Engineer: A tryptophan at the very end of the target chain sits in the site this nanobody faces, amid helices and loops. The target is a RIO1 family regulatory kinase/ATPase from Actinomycetes, possibly just one domain of it.

Target sequence: MVGGRPRPLPRADRRRRDPHGVRRTSDGALHVAAPRLARARPDAELLASWWDQVRDAMAVMARLGYAHGDLSPYNVLADDDRLVIIDLPQVVDLVANPLGTELLLRDCRTMAAWFAARGLDTDADELFATLLAQAW

Starting nanobody: QVQLVESGGGLVQPGGRLRLSCAASGFDFDLFAMQWYRQSPGTERELVAAIYPYLGITDYGDSVKGRFTISRDNAKTTVYLEMNSLKPEDTATYYCSAKLRGDQYWGRGTQVTVSS

Structure prediction before any mutation:
Amino acid sequence: MVGGRPRPLPRADRRRRDPHGVRRTSDGALHVAAPRLARARPDAELLASWWDQVRDAMAVMARLGYAHGDLSPYNVLADDDRLVIIDLPQVVDLVANPLGTELLLRDCRTMAAWFAARGLDTDADELFATLLAQAW
Amino acid sequence: QVQLVESGGGLVQPGGRLRLSCAASGFDFDLFAMQWYRQSPGTERELVAAIYPYLGITDYGDSVKGRFTISRDNAKTTVYLEMNSLKPEDTATYYCSAKLRGDQYWGRGTQVTVSS
């Protein structure tokens, strides 16, 4: 059952090309699941805001000692101007799992590359170093 | 219980070098980030270098990059700071720190003085 707030949803709605359909969250009749980041086409200002939000979300997880471990634009919902990371039950413990650091680096590179391909100046290694400092 | 014991500090001339050591005991060394901090009188304690478990990832303060090298020996539960090209502004008390998930432990510090 899908509530009013963003929740992880396995389905993808291929018919979500309505430019106005994602702006309303009311009684459910006019709303579809938020599109995936991978399919979004933000303008430059929104793109920069989304990069900040991705880094902030990763930082929250890192401060708790976790990485997503398989983060990609397909695991992020674009709910209007806000991003929501999904598939969190599979997070990786950065301290206890010897592969965790490598998976965090991969998460950083995957996300930085998506934003860089769209014109944002990103630095995956700088992000990785910042997140490691927060995880310990 | 937890002990961090620094050694290797001293008086050295500008351009000189020193190697600090920090012997650790009482905790699972392999899981902790190990760090060196320093503090001069009248200033806040600042991070000099950090070394993380896994992958050998290190980080350095801007003022010491290229001159200082942090390393760890998990078998000896010891962390090191190689300090080259020392400057008078490197004069400080240097503290070893071990950090893991809200637990942070400190050594008593060792004095490094760079003066002609």
């Amino acid at each position: 059952m899908v509530g009013g707030r963003p929740r992880p949803l396995p389905r993808a709605d291929r018919r979500r090309r309505d430019p106005h359909g994602v702006r309303r969250t009311s009684d459910g009749a006019l709303h579809v699941a938020a599109p995936r980041l991978a399919r979004a086409r933000p303008d430059a200002e929104l793109l920069a805001s989304w990069w900040d939000q991705v880094r902030d979300a990763m930082a929250v997880m890192a401060r708790l000692g976790y990485a997503h471990g398989d983060l990609s634009p397909y695991n992020v919902l674009a709910d209007d101007d806000r991003l929501v990371i999904i598939d969190l039950p599979q997070v990786v413990d950065l301290v206890a799992n010897p592969l965790g650091t490598e998976l965090l680096l991969r998460d950083c590179r995957t996300m930085a590359a998506w934003f860089a391909a769209r014109g944002l100046d990103t630095d995956a290694d700088e992000l990785f170093a910042t997140l490691l400092a927060q995880a310990w | 219980q937890v002990q961090l014991v620094e050694s290797g500090g001293g008086l050295v001339q500008p351009g000189g070098r020193l190697r600090l050591s920090c012997a650790a005991s009482g905790f699972d060394f392999d899981l902790f980030a190990m760090q060196w901090y320093r503090q001069s009188p009248g200033t806040e304690r600042e991070l000099v270098a950090a070394i993380y478990p896994y992958l050998g990832i290190t980080d350095y303060g801007d003022s010491v990059k290229g001159r200082f090298t942090i390393s760890r020996d998990n078998a000896k539960t010891t962390v090191y700071l190689e300090m080259n090209s020392l400057k008078p502004e490197d004069t400080a008390t240097y503290y070893c720190s071990a950090k893991l998930r809200g637990d942070q432990y400190w050594g008593r510090g060792t004095q490094v003085t760079v003066s002609s």

Analyst: None of these binders has been made or assayed, so structures and outcomes alike are computed. That tryptophan is the target's W136. Numbering runs sequentially along each chain, without an antibody scheme.

Engineer: The first trial pairs two binder changes, A33L in CDR1 and Y54H in CDR2. A33 rests on the target's W136, while Y54 lies against P98 and W136 and hydrogen-bonds to the backbone of V95. Would you keep this variant or drop it?

Analyst: Keep it; predicted binding improves, and it becomes the baseline. L33 still meets W136, and H54 meets P98 and W136. This model lacks the V95 bond and one from the binder's K99 to the W136 backbone. Leucine may fill the space beside the tryptophan better, but neither change can be credited alone.

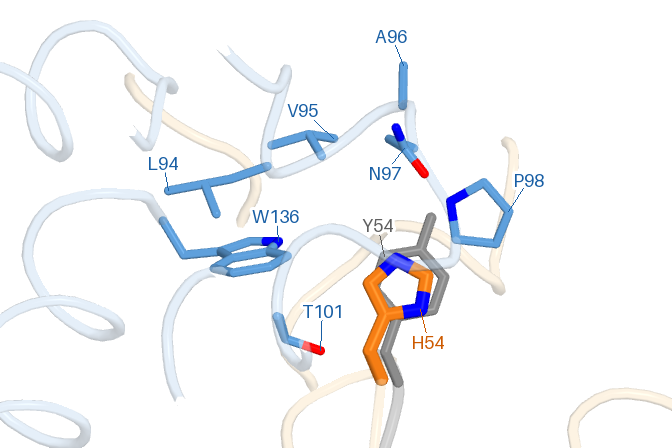
Y54H, with the old side chain gray, the new one orange, and target residues including V95, P98 and W136 blue. Only one of the repeated predictions is pictured each time, with dashes for its possible hydrogen bonds; a bond that most other predictions lack is treated as absent in the text.

Engineer: Next is L31N in CDR1. L31 touches the target's V95, and its backbone hydrogen-bonds to W136. Which way does affinity shift?

Analyst: Downward; predicted affinity drops sharply. The variant has no reliable placement on the target. A small polar amide is probably a poor partner for the nonpolar V95.

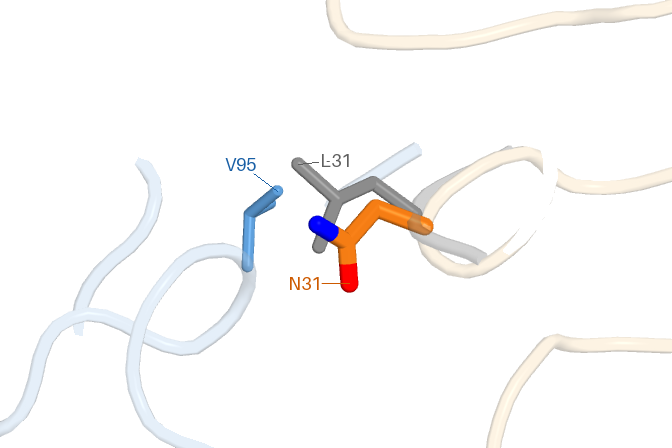
L31N laid onto the earlier design's pose, beside the target's V95.

Engineer: D30, also in CDR1, has no lasting contact with the target. In what direction, if any, would D30S move binding?

Analyst: Upward, in the prediction, so S30 joins the baseline. Serine makes no consistent contact either, which leaves the gain unexplained.

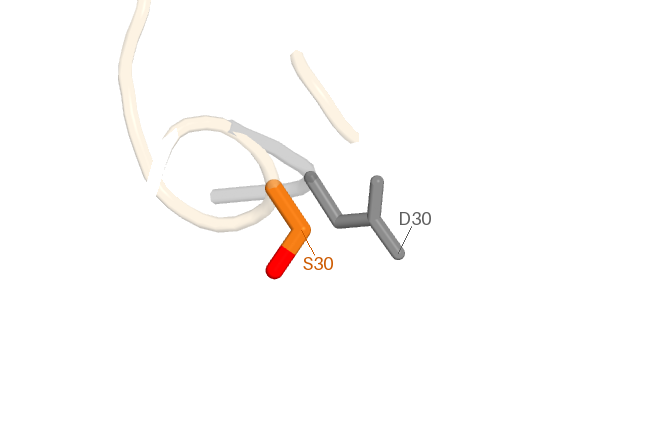
D30S, with no target residue close enough to draw.

Engineer: L55 in CDR2 leans on the target's helical T101 and E102. Briefly, how does L55H change binding?

Analyst: It leaves predicted binding about as is, and the baseline keeps leucine. H55 hydrogen-bonds to the target's P98 backbone, while the binder's L100 loses touch with V95. The new bond may roughly offset the lost packing.

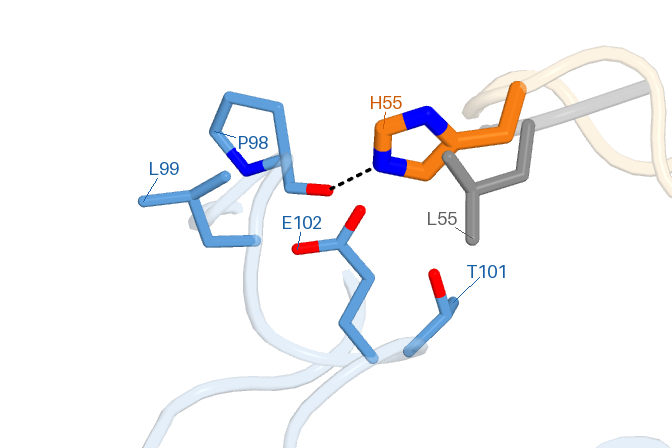
L55H near the target's P98, T101 and E102.

Engineer: F32 in CDR1 only grazes the target's W136. Would you keep F32V or drop it?

Analyst: Drop it; predicted binding suffers badly, and no trustworthy bound arrangement emerges. So faint a contact hardly explains that. The ring may instead support the loop that presents the binder's L31 and L33.

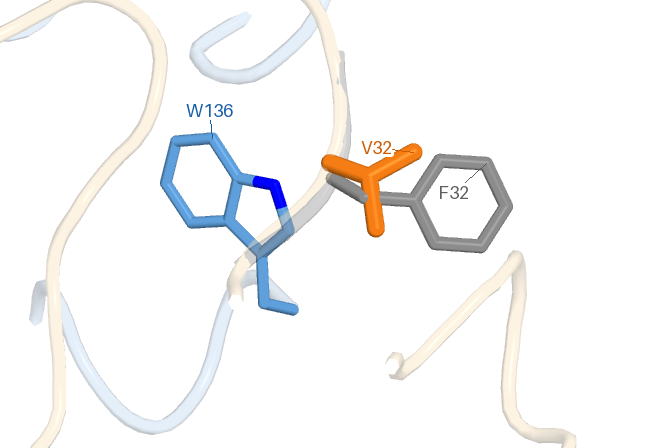
F32V laid onto the earlier design's pose, with the target's W136.

Engineer: Now L31M comes together with H54G. In the baseline, L31 bonds through its backbone to the target's W136, and H54 contacts P98 and W136 and hydrogen-bonds to the V95 backbone. Predict the shift in affinity.

Analyst: Steeply downward, as computed. The binder finds no dependable position. Removing the histidine ring could leave a gap, but this trial cannot separate the two changes.

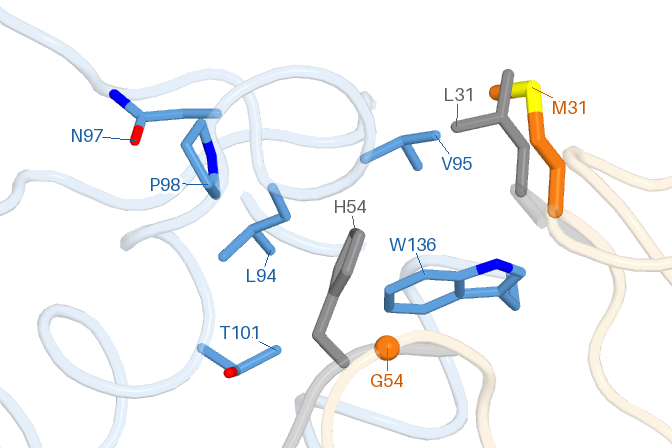
H54G and L31M, with target residues including V95, P98 and W136.

Engineer: Y52 in CDR2 nestles against the target's L132, A133 and W136 and hydrogen-bonds to the A133 backbone. Where, if anywhere, would Y52F move binding?

Analyst: Downward, the prediction says. F52 keeps the same packing partners but lacks the hydrogen bond. Since the two side chains differ only by a hydroxyl, that bond to the end of the helix probably matters.

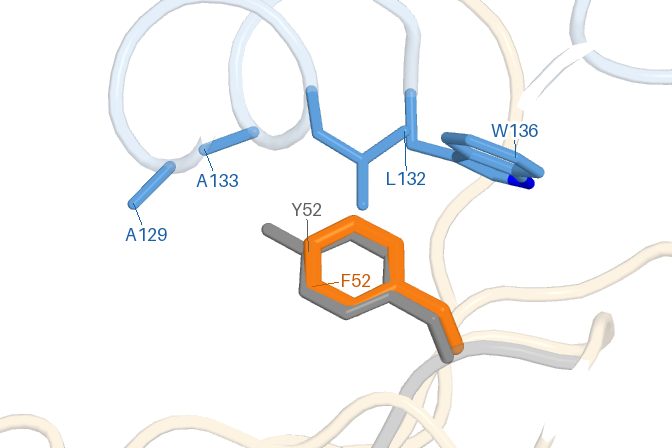
Y52F against the target's L132, A133 and W136.

Engineer: Y52V replaces that same tyrosine, with its ring contacts and its bond to A133. What does it do to binding?

Analyst: It severely erodes predicted binding, and the complex can no longer be modelled with confidence. Valine lacks the hydroxyl and is presumably too short to span the target's L132 and W136 as a ring does.

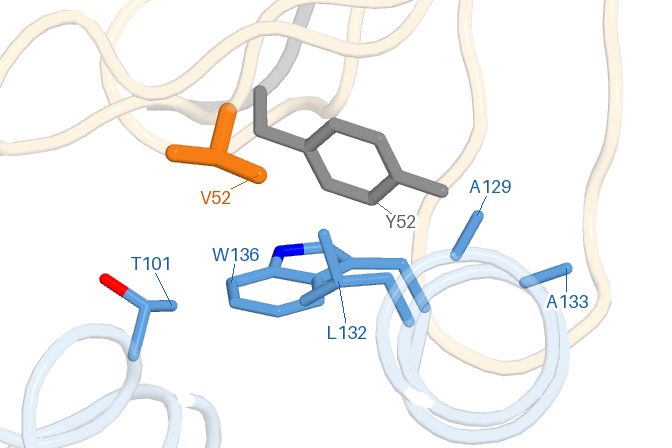
Y52V, with target residues including L132, A133 and W136.

Engineer: L31W returns to the CDR1 leucine whose backbone bonds to the target's W136. Keep or drop?

Analyst: Drop it; modelled binding suffers. W31 retains the backbone bond and the binder's K99 regains its own to W136, but L100 comes away from the target's V95. Taken with L31N, this suggests the position suits a nonpolar side chain of moderate size.

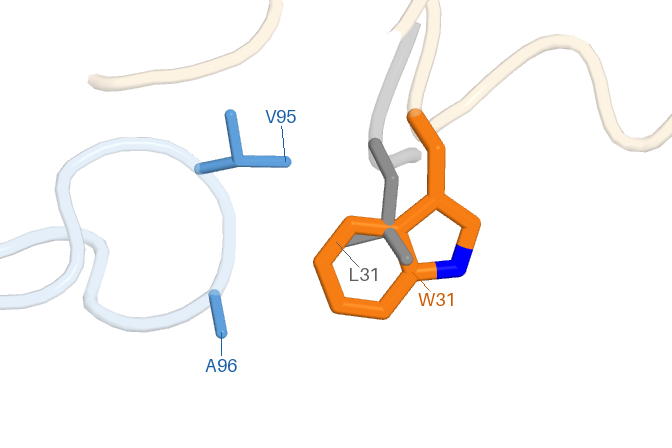
L31W beside the target's V95 and A96.

Engineer: H54 sits against the target's P98 and W136 and bonds to the V95 backbone. In which direction does H54V shift affinity?

Analyst: Downward; affinity is expected to fall a long way, with no convincing fit to the target. Valine offers neither a flat ring nor a hydrogen-bonding side chain. Histidine and tyrosine have both, which may be what this spot needs.

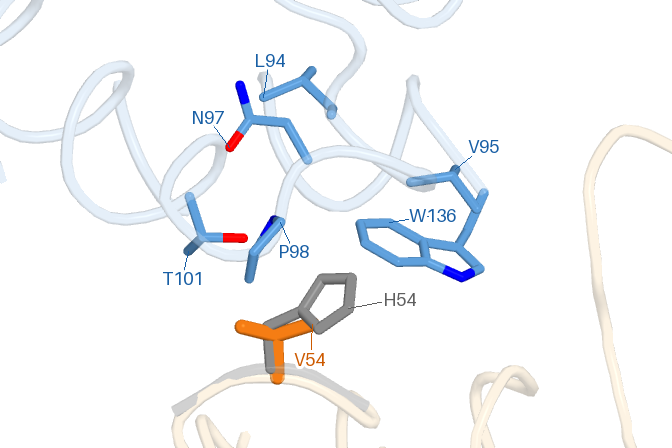
H54V, with target residues including V95, P98 and W136.

Engineer: I57 in CDR2 lies on the target's helical F128 and L132. Would I57H move binding, and which way?

Analyst: Upward, as modelled, and H57 enters the baseline. It touches the same residues, so the contacts alone don't show why. Its flat ring might fit against F128 better than a branched chain does.

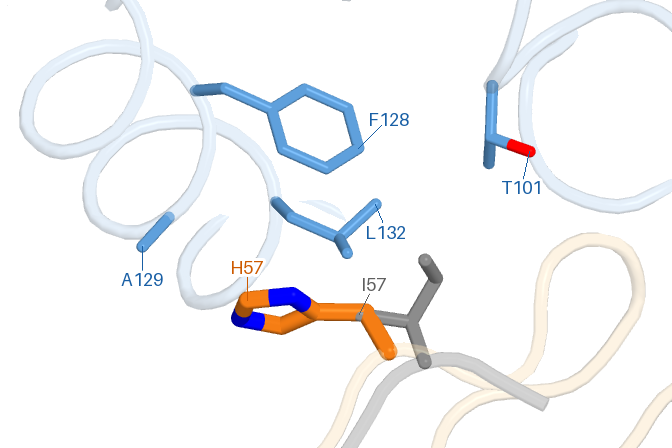
I57H, with target residues including F128 and L132.

Engineer: D28 in CDR1 makes no regular contact with the target. How does D28T affect binding?

Analyst: Predicted binding stays about the same, so D28 remains. Threonine doesn't engage the target either. Removing a negative charge from this loop, as D30S also does, is apparently not enough to help.

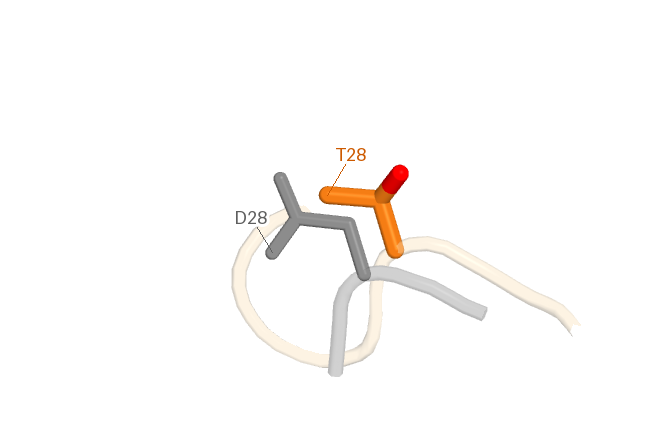
D28T, with no target residue near enough to show.

Engineer: G102 in CDR3 just brushes the target's W136. Is G102E one to keep or to drop?

Analyst: Keep it; computed binding improves, making this the baseline. E102 has no stable target contact, but its neighbours rearrange. The binder's K99 trades packing against W136 for a hydrogen bond to its backbone. R101 gives up the target's V95 and a salt bridge with D93, and bonds to the backbones of R63 and A135. The benefit may therefore be indirect, through a repositioned CDR3.

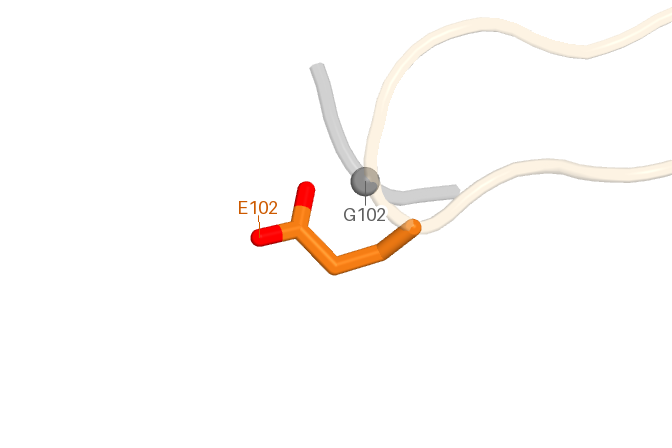
G102E, with no target residue within drawing distance.

Engineer: H54G now comes alone, replacing the histidine that contacts the target's P98, W136 and V95 backbone. What shift in affinity do you predict?

Analyst: A large downward one. G54 merely skims the target's T101, and the ring's contacts are gone. That supports the need for a ring here, and suggests H54G could account for the earlier paired loss. L31M alone remains unknown.

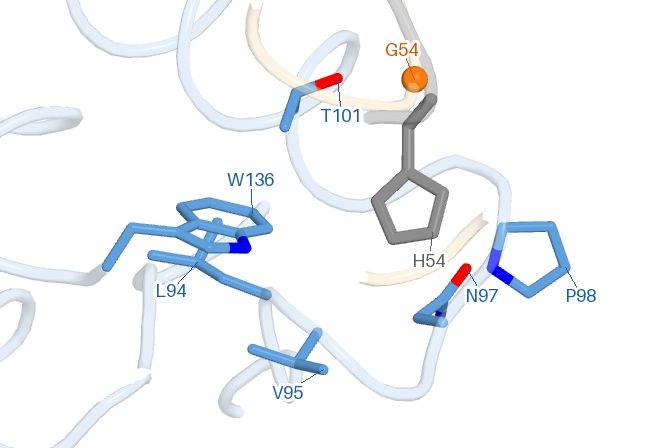
H54G, with target residues including V95, P98, T101 and W136.

Engineer: This trial combines H57F with R101W in CDR3. H57 rests on the target's F128 and L132, and R101 bonds to the R63 and A135 backbones. In what direction, if any, does binding move?

Analyst: Far downward, by prediction, and the binder's placement becomes uncertain. Tryptophan probably cannot reproduce arginine's flexible reach to those backbones, though phenylalanine at 57 may also contribute. Neither change is isolated.

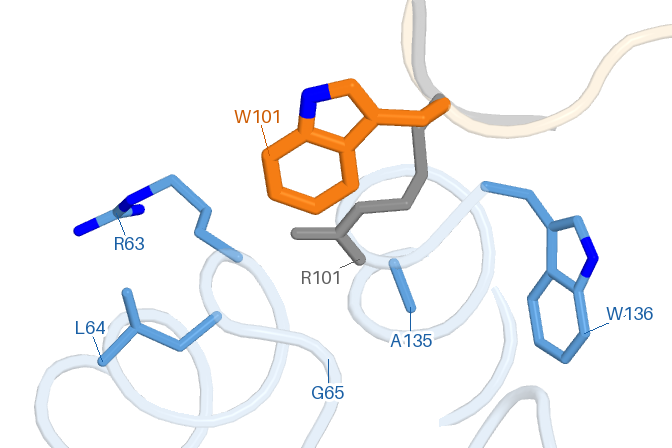
R101W laid onto the earlier design's pose, with target residues including R63, A135 and W136.

Engineer: L55 now presses on the target's T101 and F128, and its backbone hydrogen-bonds to T101. How does L55N change binding?

Analyst: It erodes predicted binding. N55 makes only glancing contact with T101, E102 and F128. Histidine is tolerated here in an earlier baseline, so the trouble may be too little packing surface more than polarity itself.

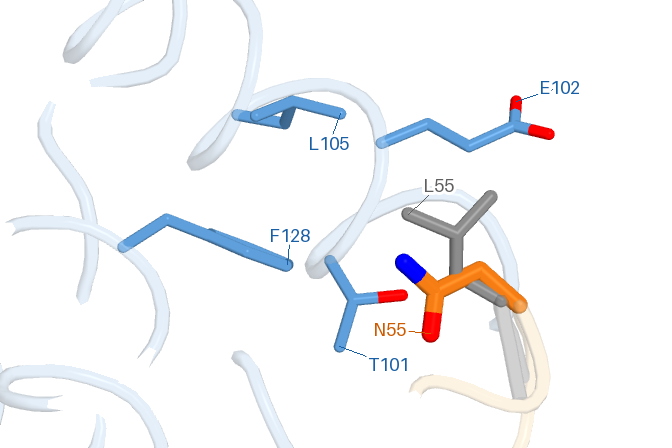
L55N near the target's T101, E102, L105 and F128.

Engineer: Y52 currently contacts the target's L132 and W136 and still bonds to the A133 backbone. Would you keep Y52L?

Analyst: Drop it; expected binding suffers greatly, and no credible complex forms in the model. Leucine is larger than valine and fares very poorly too, so nonpolar bulk seems no substitute for an aromatic ring.

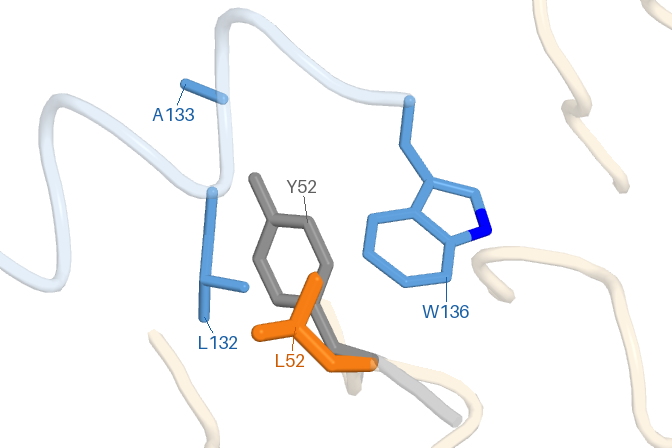
Y52L laid onto the earlier design's pose, with the target's L132, A133 and W136.

Engineer: Which design comes out best overall?

Analyst: The one carrying D30S, A33L, Y54H, I57H and G102E. It is predicted to bind far better than the start, with a confidently modelled interface.

Final sequence: QVQLVESGGGLVQPGGRLRLSCAASGFDFSLFLMQWYRQSPGTERELVAAIYPHLGHTDYGDSVKGRFTISRDNAKTTVYLEMNSLKPEDTATYYCSAKLREDQYWGRGTQVTVSS

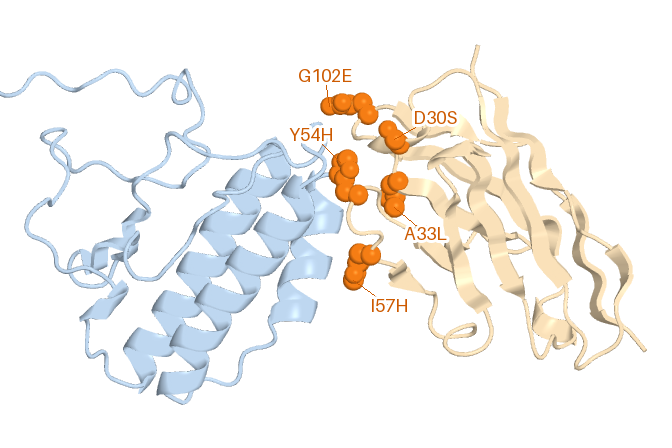
The whole final complex, with the target pale blue, the binder pale orange, and side chains that differ from the start as orange spheres.

Engineer: So what does this target want from a binder?

Analyst: The predictions favor surrounding the target's W136, with the binder's L33, Y52, P53, H54 and L100 packed around it and L31 and K99 adding hydrogen bonds. In CDR2 they favor rings that also bond to the target's backbone: tyrosine at 52 for A133, and histidine at 54 for V95. Leucine at 55 and histidine at 57 cover the helical patch of T101, F128 and L132.

In CDR1 they favor a medium nonpolar residue at 31, phenylalanine at 32 and, for unclear reasons, serine at 30. In CDR3 they favor glutamate at 102, with K99 and R101 reaching the target's backbone. They argue against losing the rings at 32, 52 or 54, removing the hydroxyl at 52, placing asparagine at 31 or 55 or tryptophan at 31, and combining H57F with R101W.